# Nanobody substitutions against a DUF2591 domain-containing protein

Target, a DUF2591 domain-containing protein from Rhodocyclales: MRVTSLEGALLDFWVAKSESLKLLPEIPDAGQPHVNGSGCWHPDTYHPSSDWSQGGAIIADDWYAIEDALIEWFGLNWPFIKAITDTPLKWLMRAYVKTKFGDEVEDVEGLLPGQ

Starting nanobody, numbered sequentially: QVQLVESGGGLVQAGGSLRLSCAVSGRTDSIKAAGWFRQAPGKEREFVAGIFWAAGYPYVADSAKGRFTISRDNAKNSVYLQMDSLKPEDTALYYCAANTEFYYYNYFSPDYYDYWGQGTQVTVSS

The two are predicted to dock like this:
């Protein structure tokens, strides 16, 4: 699955996985995601892709890596792309996931009900 | 060096569908964006659709939104333009284009693209 296609709870899950790698860098795929300050990921409480109070801290900590990911995807003109400027938090969180997992991630069975 | 070869053009009735293909060869690891332009007789080349290569993310001209879909094949280094609900106004010579550097230019402009195919004709009859 392309990281540029992630949204909603699935994007939030991969953001949590990315945070787990930052906290536990010697364990590259640490099973259940661990979020900063809350232990385990939970879809009802962790929404960094839609809640600026959660996503903003990630952006502040990792801005240069996030910017580099966007430049790699779209070039230096990325701030002028309407799709990005219409939903900026979503794209910044996608870019954060790219900084840890690259352009594609594995499909997560059971996270997407009815899939 | 990047080489582009279009295929899939032809004659189709209004309301019909057609799929254009662009085979990309050469230094394909250096591609940053690819897309489709068209030129009707007596008119300027106009942008139809493009895709950011690494992102796999499409951008589409307003005239094509909802009717045309651009995609790429990860395995074959190919770019596709699926054209649905075709109209006589879509009759044109369709060009595949690509670049290997991000520019500060408008990516809807032909000037953004360094490499071009020879074109494939699409003719939509009434």
């Amino acid at each position: 699955m392309r990281v540029t296609s992630l949204e909603g709870a699935l994007l939030d899950f991969w953001v949590a996985k990315s945070e787990s790698l930052k906290l536990l860098p010697e364990i590259p795929d640490a099973g259940q995601p661990h979020v900063n300050g809350s232990g385990c990921w939970h879809p009802d409480t962790y929404h960094p892709s839609s809640d600026w109070s959660q996503g903003g801290a990630i952006i502040a900590d990792d801005w240069y890596a996030i910017e580099d990911a966007l430049i790699e995807w779209f070039g230096l003109n990325w701030p002028f792309i309407k799709a990005i400027t219409d939903t900026p938090l979503k794209w910044l969180m996608r870019a954060y996931v790219k900084t840890k997992f690259g352009d594609e991630v594995e499909d997560v069975e059971g996270l997407l009900p009815g899939q | 060096q990047v080489q582009l070869v279009e295929s899939g053009g032809g004659l189709v009735q209004a309301g019909g569908s057609l799929r254009l293909s662009c085979a990309v060869s050469g230094r394909t690891d250096s591609i940053k964006a690819a897309g489709w332009f068209r030129q009707a007789p007596g008119k300027e080349r106009e942008f139809v659709a493009g895709i950011f290569w690494a992102a796999g993310y499409p951008y589409v001209a307003d005239s094509a939104k909802g009717r045309f879909t651009i995609s790429r094949d990860n395995a074959k280094n190919s770019v596709y333009l699926q054209m649905d609900s075709l109209k006589p106004e879509d009759t044109a010579l369709y060009y595949c284009a690509a670049n290997t550097e991000f520019y500060y230019y408008n990516y809807f402009s032909p000037d953004y693209y360094d490499y071009w195919g020879q074109g494939t004709q699409v003719t939509v009859s009434s």

All structures and binding changes described here are computational predictions, not experimental observations.

## Trial 1: Phe52Tyr, Phe102Leu, Tyr103Arg, Tyr104Gln

With these substitutions, the predicted interface is far worse than that of the parent sequence (the best design so far), which is retained. The parent's Phe52 in CDR2 lies against target Phe74 and Ile81. In CDR3, Phe102 covers target Phe74 and Gly75, Tyr103 grazes Asn77, and Tyr104 meets Leu76. The variant cannot be placed reliably, perhaps because hydrophobic contacts are weakened.

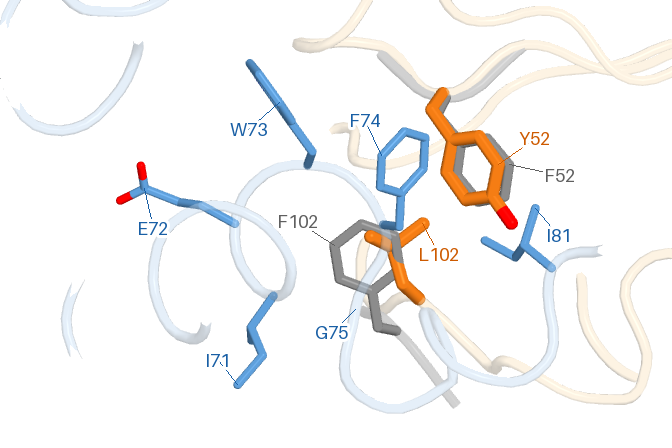
Phe102Leu and Phe52Tyr overlaid on the parent's pose near target Phe74, Gly75 and Ile81, with old side chains gray, new ones orange and target residues blue. Dashes in these pictures mark polar contacts in a single prediction; some don't hold up in repeat predictions, and the text doesn't count them.

## Trial 2: Ala54Ile, Tyr103Thr, Tyr104His, Tyr107Val

This set is predicted to destabilize the complex and is dropped. The parent's Ala54 in CDR2 skims target Glu72, Trp73 and Asp103, while Tyr107 in CDR3 rests on target Ile81. The variant has no dependable pose, so crowding at 54 and lost aromatic surface in CDR3 remain guesses.

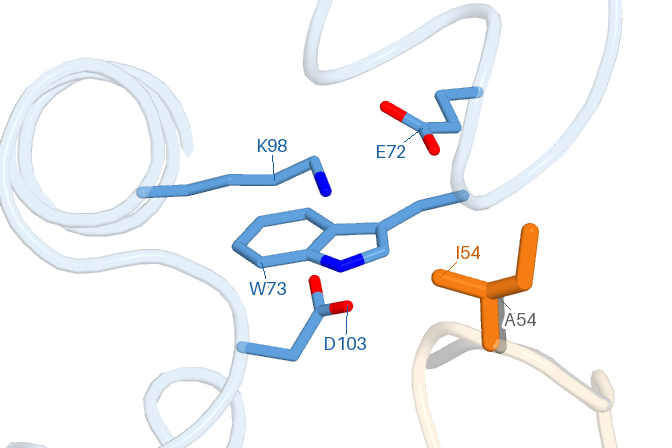
Ala54Ile beside target Glu72, Trp73, Lys98 and Asp103.

## Trial 3: Gly56Pro, Tyr57Thr, Tyr104Ser, Tyr107Phe

Where these substitutions are made, predicted affinity falls steeply, and the parent stands. Its Gly56 in CDR2 only brushes target Arg2, but Tyr57 lies against target Phe74, Ala83 and Trp91. The variant's placement is unresolved. Removing the rings at 57 and 104 may cost packing, and proline may distort CDR2.

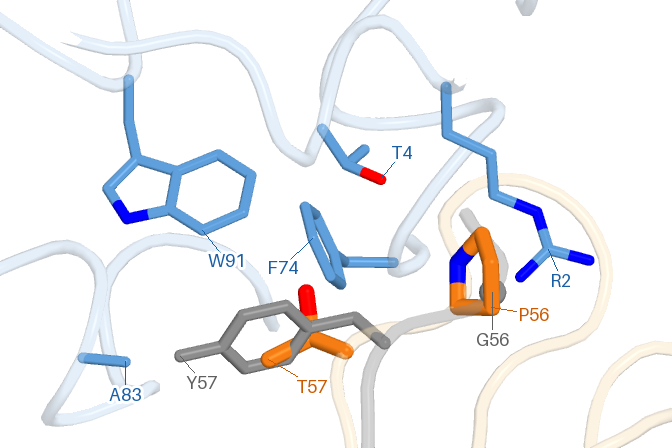
Tyr57Thr and Gly56Pro overlaid on the parent's pose near target Arg2, Phe74, Ala83 and Trp91.

## Trial 4: Gly56Asp, Phe102Trp

This variant is predicted to be a far stronger binder and becomes the parent sequence. Asp56 forms a salt bridge with target Arg2, although framework Asn74 loses its hydrogen bond to that arginine. Trp102 keeps phenylalanine's contacts with target Phe74 and Gly75, adds Trp73, and hydrogen-bonds to the Ile71 backbone. Indole offers a broader face and an NH donor, which plausibly suit this helix end. Either substitution, or both, could account for the gain.

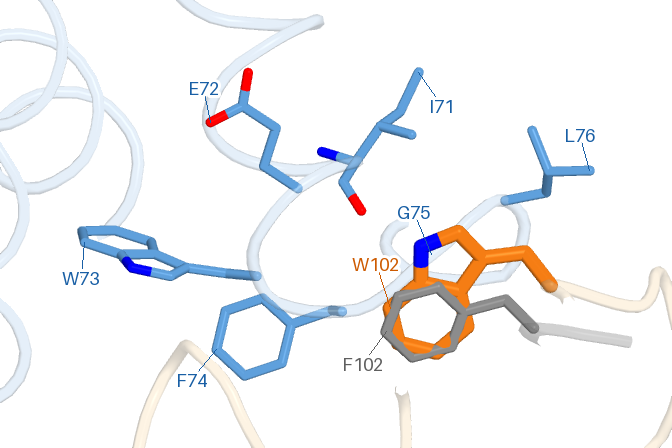
Phe102Trp beside target residues Ile71 through Leu76.

## Trial 5: Phe52Ala, Ala54Gly, Tyr103Gln, Tyr107Val

With this set, the nanobody is expected to bind far more loosely, so the parent is kept. No trustworthy pose emerges. Shrinking binder Phe52 and Tyr107 together may uncover target Ile81, which both contact in the parent, but the other substitutions could also contribute.

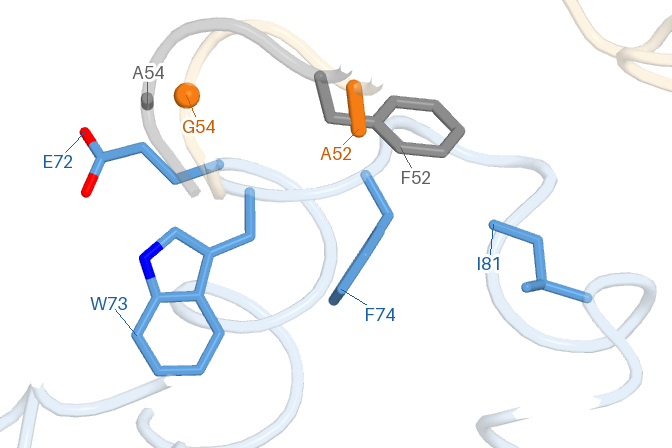
Phe52Ala and Ala54Gly near target Glu72, Trp73, Phe74 and Ile81.

## Trial 6: Tyr57Arg

The modelled interface for Tyr57Arg is far worse than the parent's, and the substitution is discarded. Tyrosine sits against target Phe74, Ala83 and Trp91, whereas the arginine variant finds no convincing pose. This hydrophobic patch probably suits a flat, neutral ring better than a flexible, charged chain.

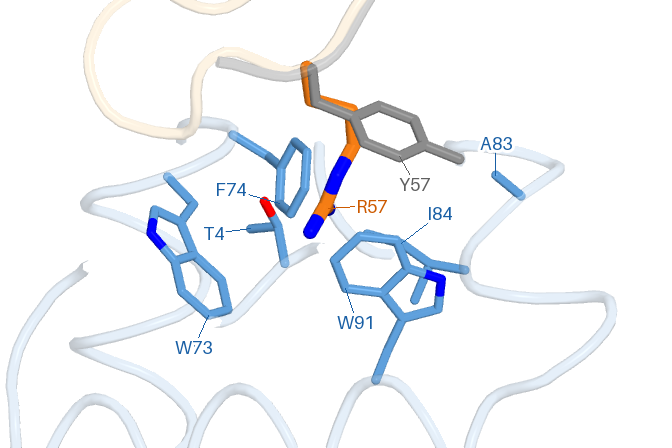
Tyr57Arg overlaid on the parent's pose near target Phe74, Ala83 and Trp91.

## Trial 7: Ala55Val

Ala55Val is computed to destabilize the complex greatly and is not kept. Ala55 in CDR2 nestles against target Trp73 and Phe74 and makes a backbone hydrogen bond to Thr4. Valine touches all three but loses that bond, and binder Tyr103 loses its backbone bond to target Asn77. The branched side chain seems too bulky to let the nanobody seat closely.

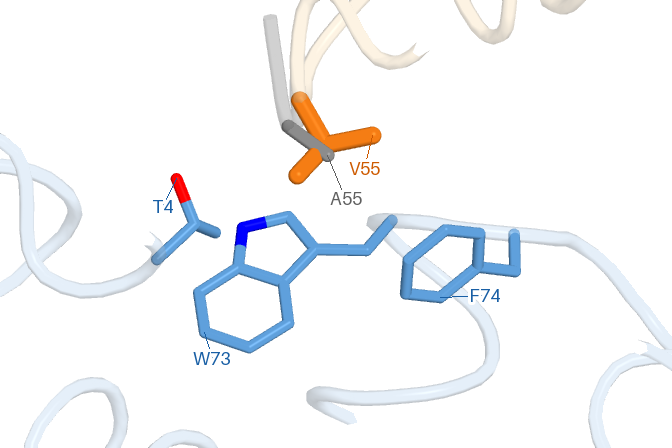
Ala55Val beside target Thr4, Trp73 and Phe74.

## Trial 8: Tyr112Asp

With Tyr112Asp, predicted affinity slips, and the parent stays. Tyr112 in CDR3 only grazes target Phe74 and Asn77, and aspartate makes no lasting contact. Binder Tyr107 gains a hydrogen bond to the target Phe74 backbone, but Trp102 loses target Trp73 and Tyr103 loses its bond to Asn77. Tyr112 may therefore help position the loop.

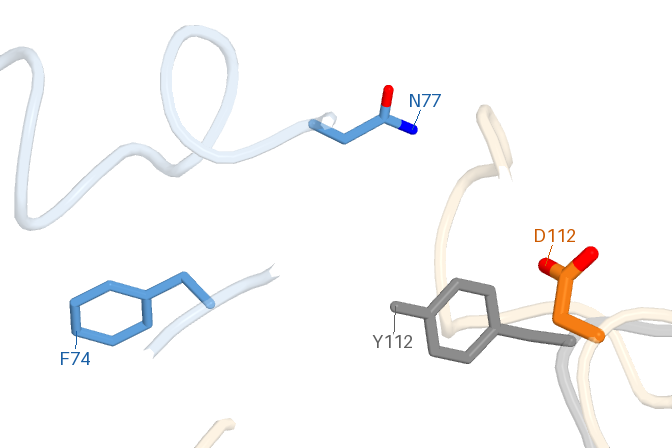
Tyr112Asp near target Phe74 and Asn77.

## Trial 9: Tyr103Glu

Tyr103Glu is predicted to be a weaker binder than the parent and is set aside. Glutamate preserves the backbone hydrogen bond to target Asn77. However, neighboring Trp102 loses both its bond to target Ile71 and its packing against Trp73, suggesting an indirect cost.

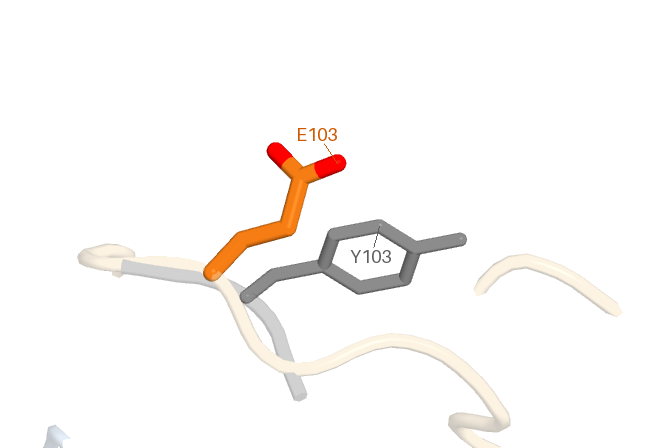
Tyr103Glu, with no target residue close enough to draw.

## Trial 10: Ala55Tyr

Carrying Ala55Tyr, the nanobody is expected to bind much more loosely, and alanine stays. The variant has no reliable pose. As with valine, the space beside target Thr4, Trp73 and Phe74 appears too tight for a larger side chain.

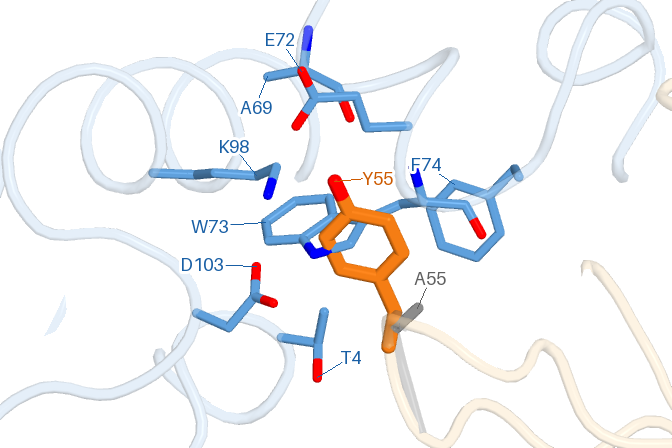
Ala55Tyr overlaid on the parent's pose near target Thr4, Trp73 and Phe74.

## Trial 11: Phe52Ile, Asp56Gln, Tyr57Ile, Tyr107Leu

The predicted interface for this set is far poorer than the parent's, which is retained. Glutamine lacks the charge for a salt bridge with target Arg2, and aliphatic chains replace the rings meeting target Phe74, Ile81 and Trp91. Hydrophobicity alone may be insufficient, though the variant's uncertain placement and combined changes leave the cause open.

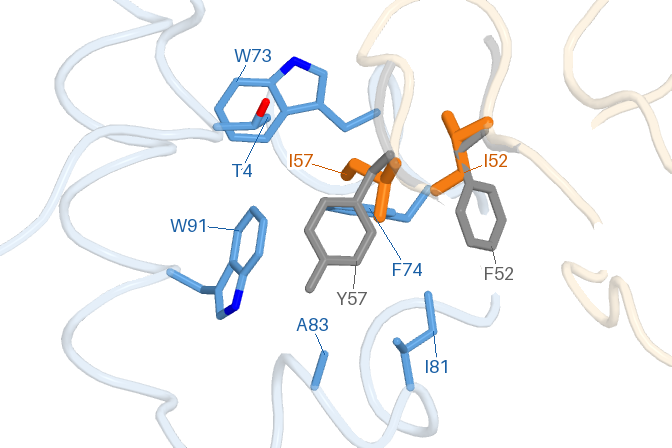
Tyr57Ile and Phe52Ile overlaid on the parent's pose near target Phe74, Ile81 and Trp91.

## Trial 12: Tyr57Phe, Tyr104Trp

This pair leaves the modelled complex about as stable as before and is not adopted. Phe57 keeps tyrosine's contacts with target Phe74, Ala83 and Trp91, suggesting the hydroxyl is dispensable. Trp104 still rests on target Leu76 and adds a backbone hydrogen bond to Asn77, with no evident net benefit.

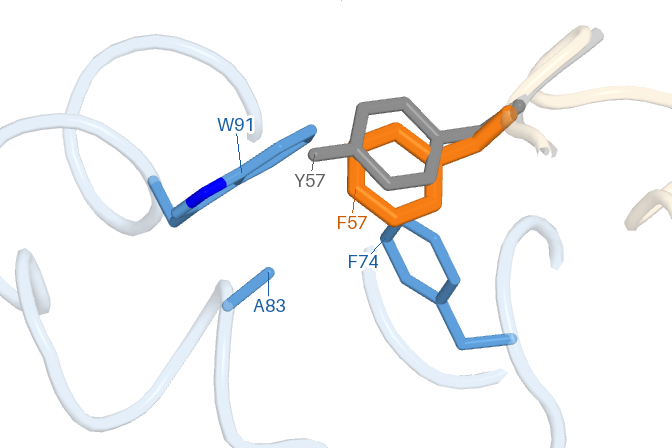
Tyr57Phe against target Phe74, Ala83 and Trp91.

## Trial 13: Tyr103Ser

With Tyr103Ser, predicted affinity climbs, and this variant becomes the parent sequence. Serine keeps the backbone hydrogen bond to target Asn77, while binder Tyr57 loses contact with target Ala83. These contacts do not explain the gain. Since glutamate also removed the ring and fared worse, the replacement's small size or neutrality may matter.

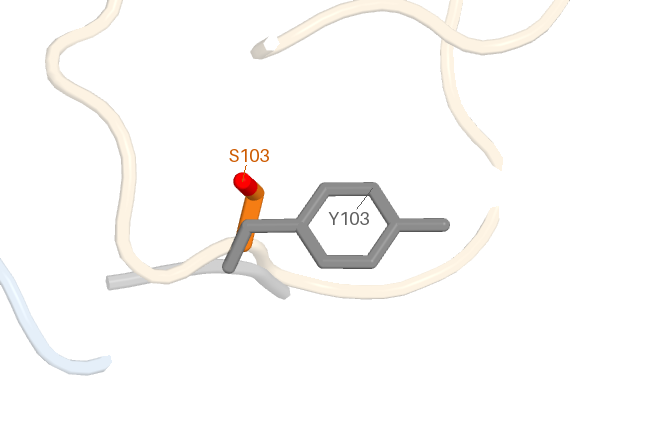
Tyr103Ser, with no target residue within drawing range.

## Trial 14: Tyr57Phe, Tyr105Leu, Tyr107Lys, Phe108Gly

This variant is predicted to be a stronger binder and is carried forward as the parent. Phe57 holds the contacts with target Phe74 and Trp91, and Leu105 in CDR3 keeps the backbone bond to Asn77. Lys107 gives up target Ile81, and position 108 has no persistent contact before or after.

Elsewhere, Trp102 gains target Leu76, Ser103 loses its bond to Asn77, and framework Arg72 approaches the like-charged target Arg2. The extra Trp102 packing may help, but no single substitution can be credited.

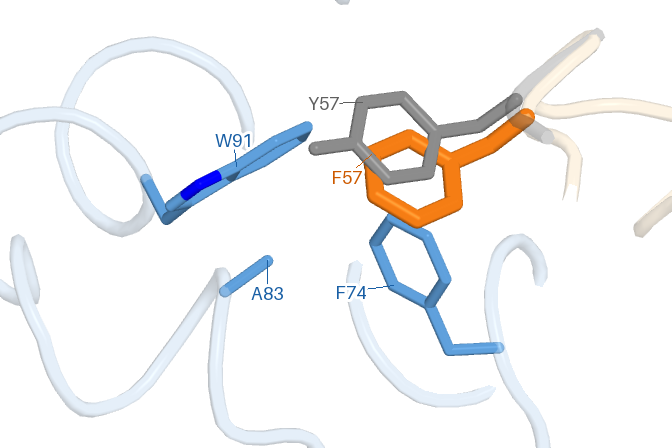
Tyr57Phe beside target Phe74, Ala83 and Trp91.

## Trial 15: Asp56Glu, Ser103Gln, Tyr104Ile, Leu105Ile

With these substitutions, the nanobody is expected to bind more loosely, so the parent remains. Glu56 preserves the salt bridge to target Arg2, Gln103 barely reaches Asn77, and both isoleucines keep backbone bonds to Asn77. However, Ile104 lacks tyrosine's contact with target Leu76, and Trp102 loses it too. Uncovering that leucine is a plausible cost.

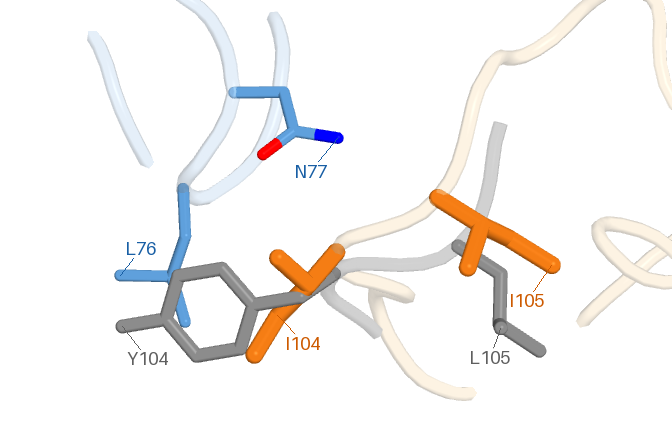
Tyr104Ile and Leu105Ile near target Leu76 and Asn77.

## Trial 16: Ala54Ser, Trp102Arg, Ser103Pro, Tyr104Arg

The computed interface for this set is far worse than the parent's, and the set is dropped. In the parent, Ala54 makes a backbone bond to target Arg2, Trp102 spans target Trp73 through Leu76, and Tyr104 also covers Leu76. The variant has no credible pose. Arginines probably suit this nonpolar surface poorly, and proline may reshape CDR3.

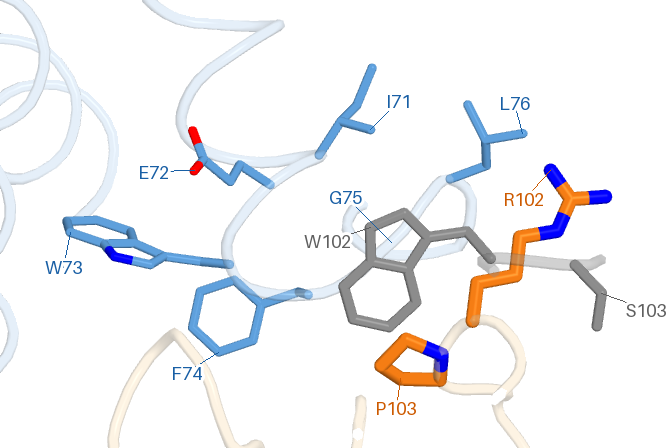
Trp102Arg and Ser103Pro near target residues Ile71 through Leu76.

## What the predictions favor

The best design comes from trial 14 and is predicted to bind far better than the start, with a confidently modelled interface. It carries Gly56Asp, Tyr57Phe, Phe102Trp, Tyr103Ser, Tyr105Leu, Tyr107Lys and Phe108Gly.

Final sequence: QVQLVESGGGLVQAGGSLRLSCAVSGRTDSIKAAGWFRQAPGKEREFVAGIFWAADFPYVADSAKGRFTISRDNAKNSVYLQMDSLKPEDTALYYCAANTEWSYLNKGSPDYYDYWGQGTQVTVSS

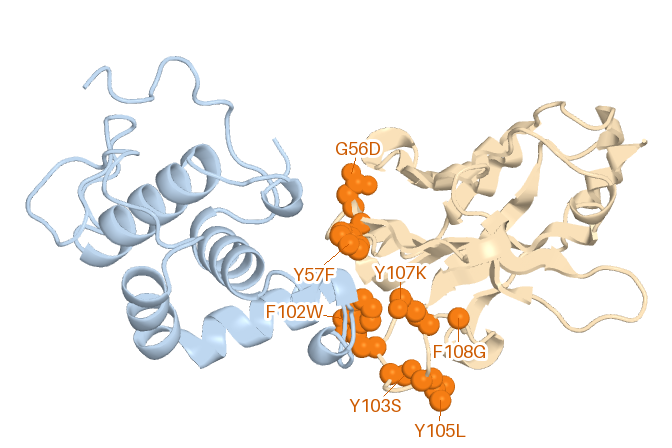
The final complex, with the target pale blue, the binder pale orange and side chains that differ from the start as orange spheres.

The predictions favor aromatic rings around target Phe74: binder Phe52, which also meets Ile81, phenylalanine or tyrosine at 57 against Trp91, and Trp102, which bonds to the Ile71 backbone. Binder Trp102 and an aromatic residue at 104 cover target Leu76. Support for positions 52, 102 and 104 comes only from combined substitutions.

At the polar edges, the favored design places an acidic residue at 56 against target Arg2 and makes backbone bonds from 54 to Arg2, 55 to Thr4, and 104 and 105 to Asn77. Alanine is preferred at 55 and serine at 103.

The predictions argue against added bulk at 55, arginine at 57, glutamate at 103, aspartate at 112, and stripping several rings from the hydrophobic center at once.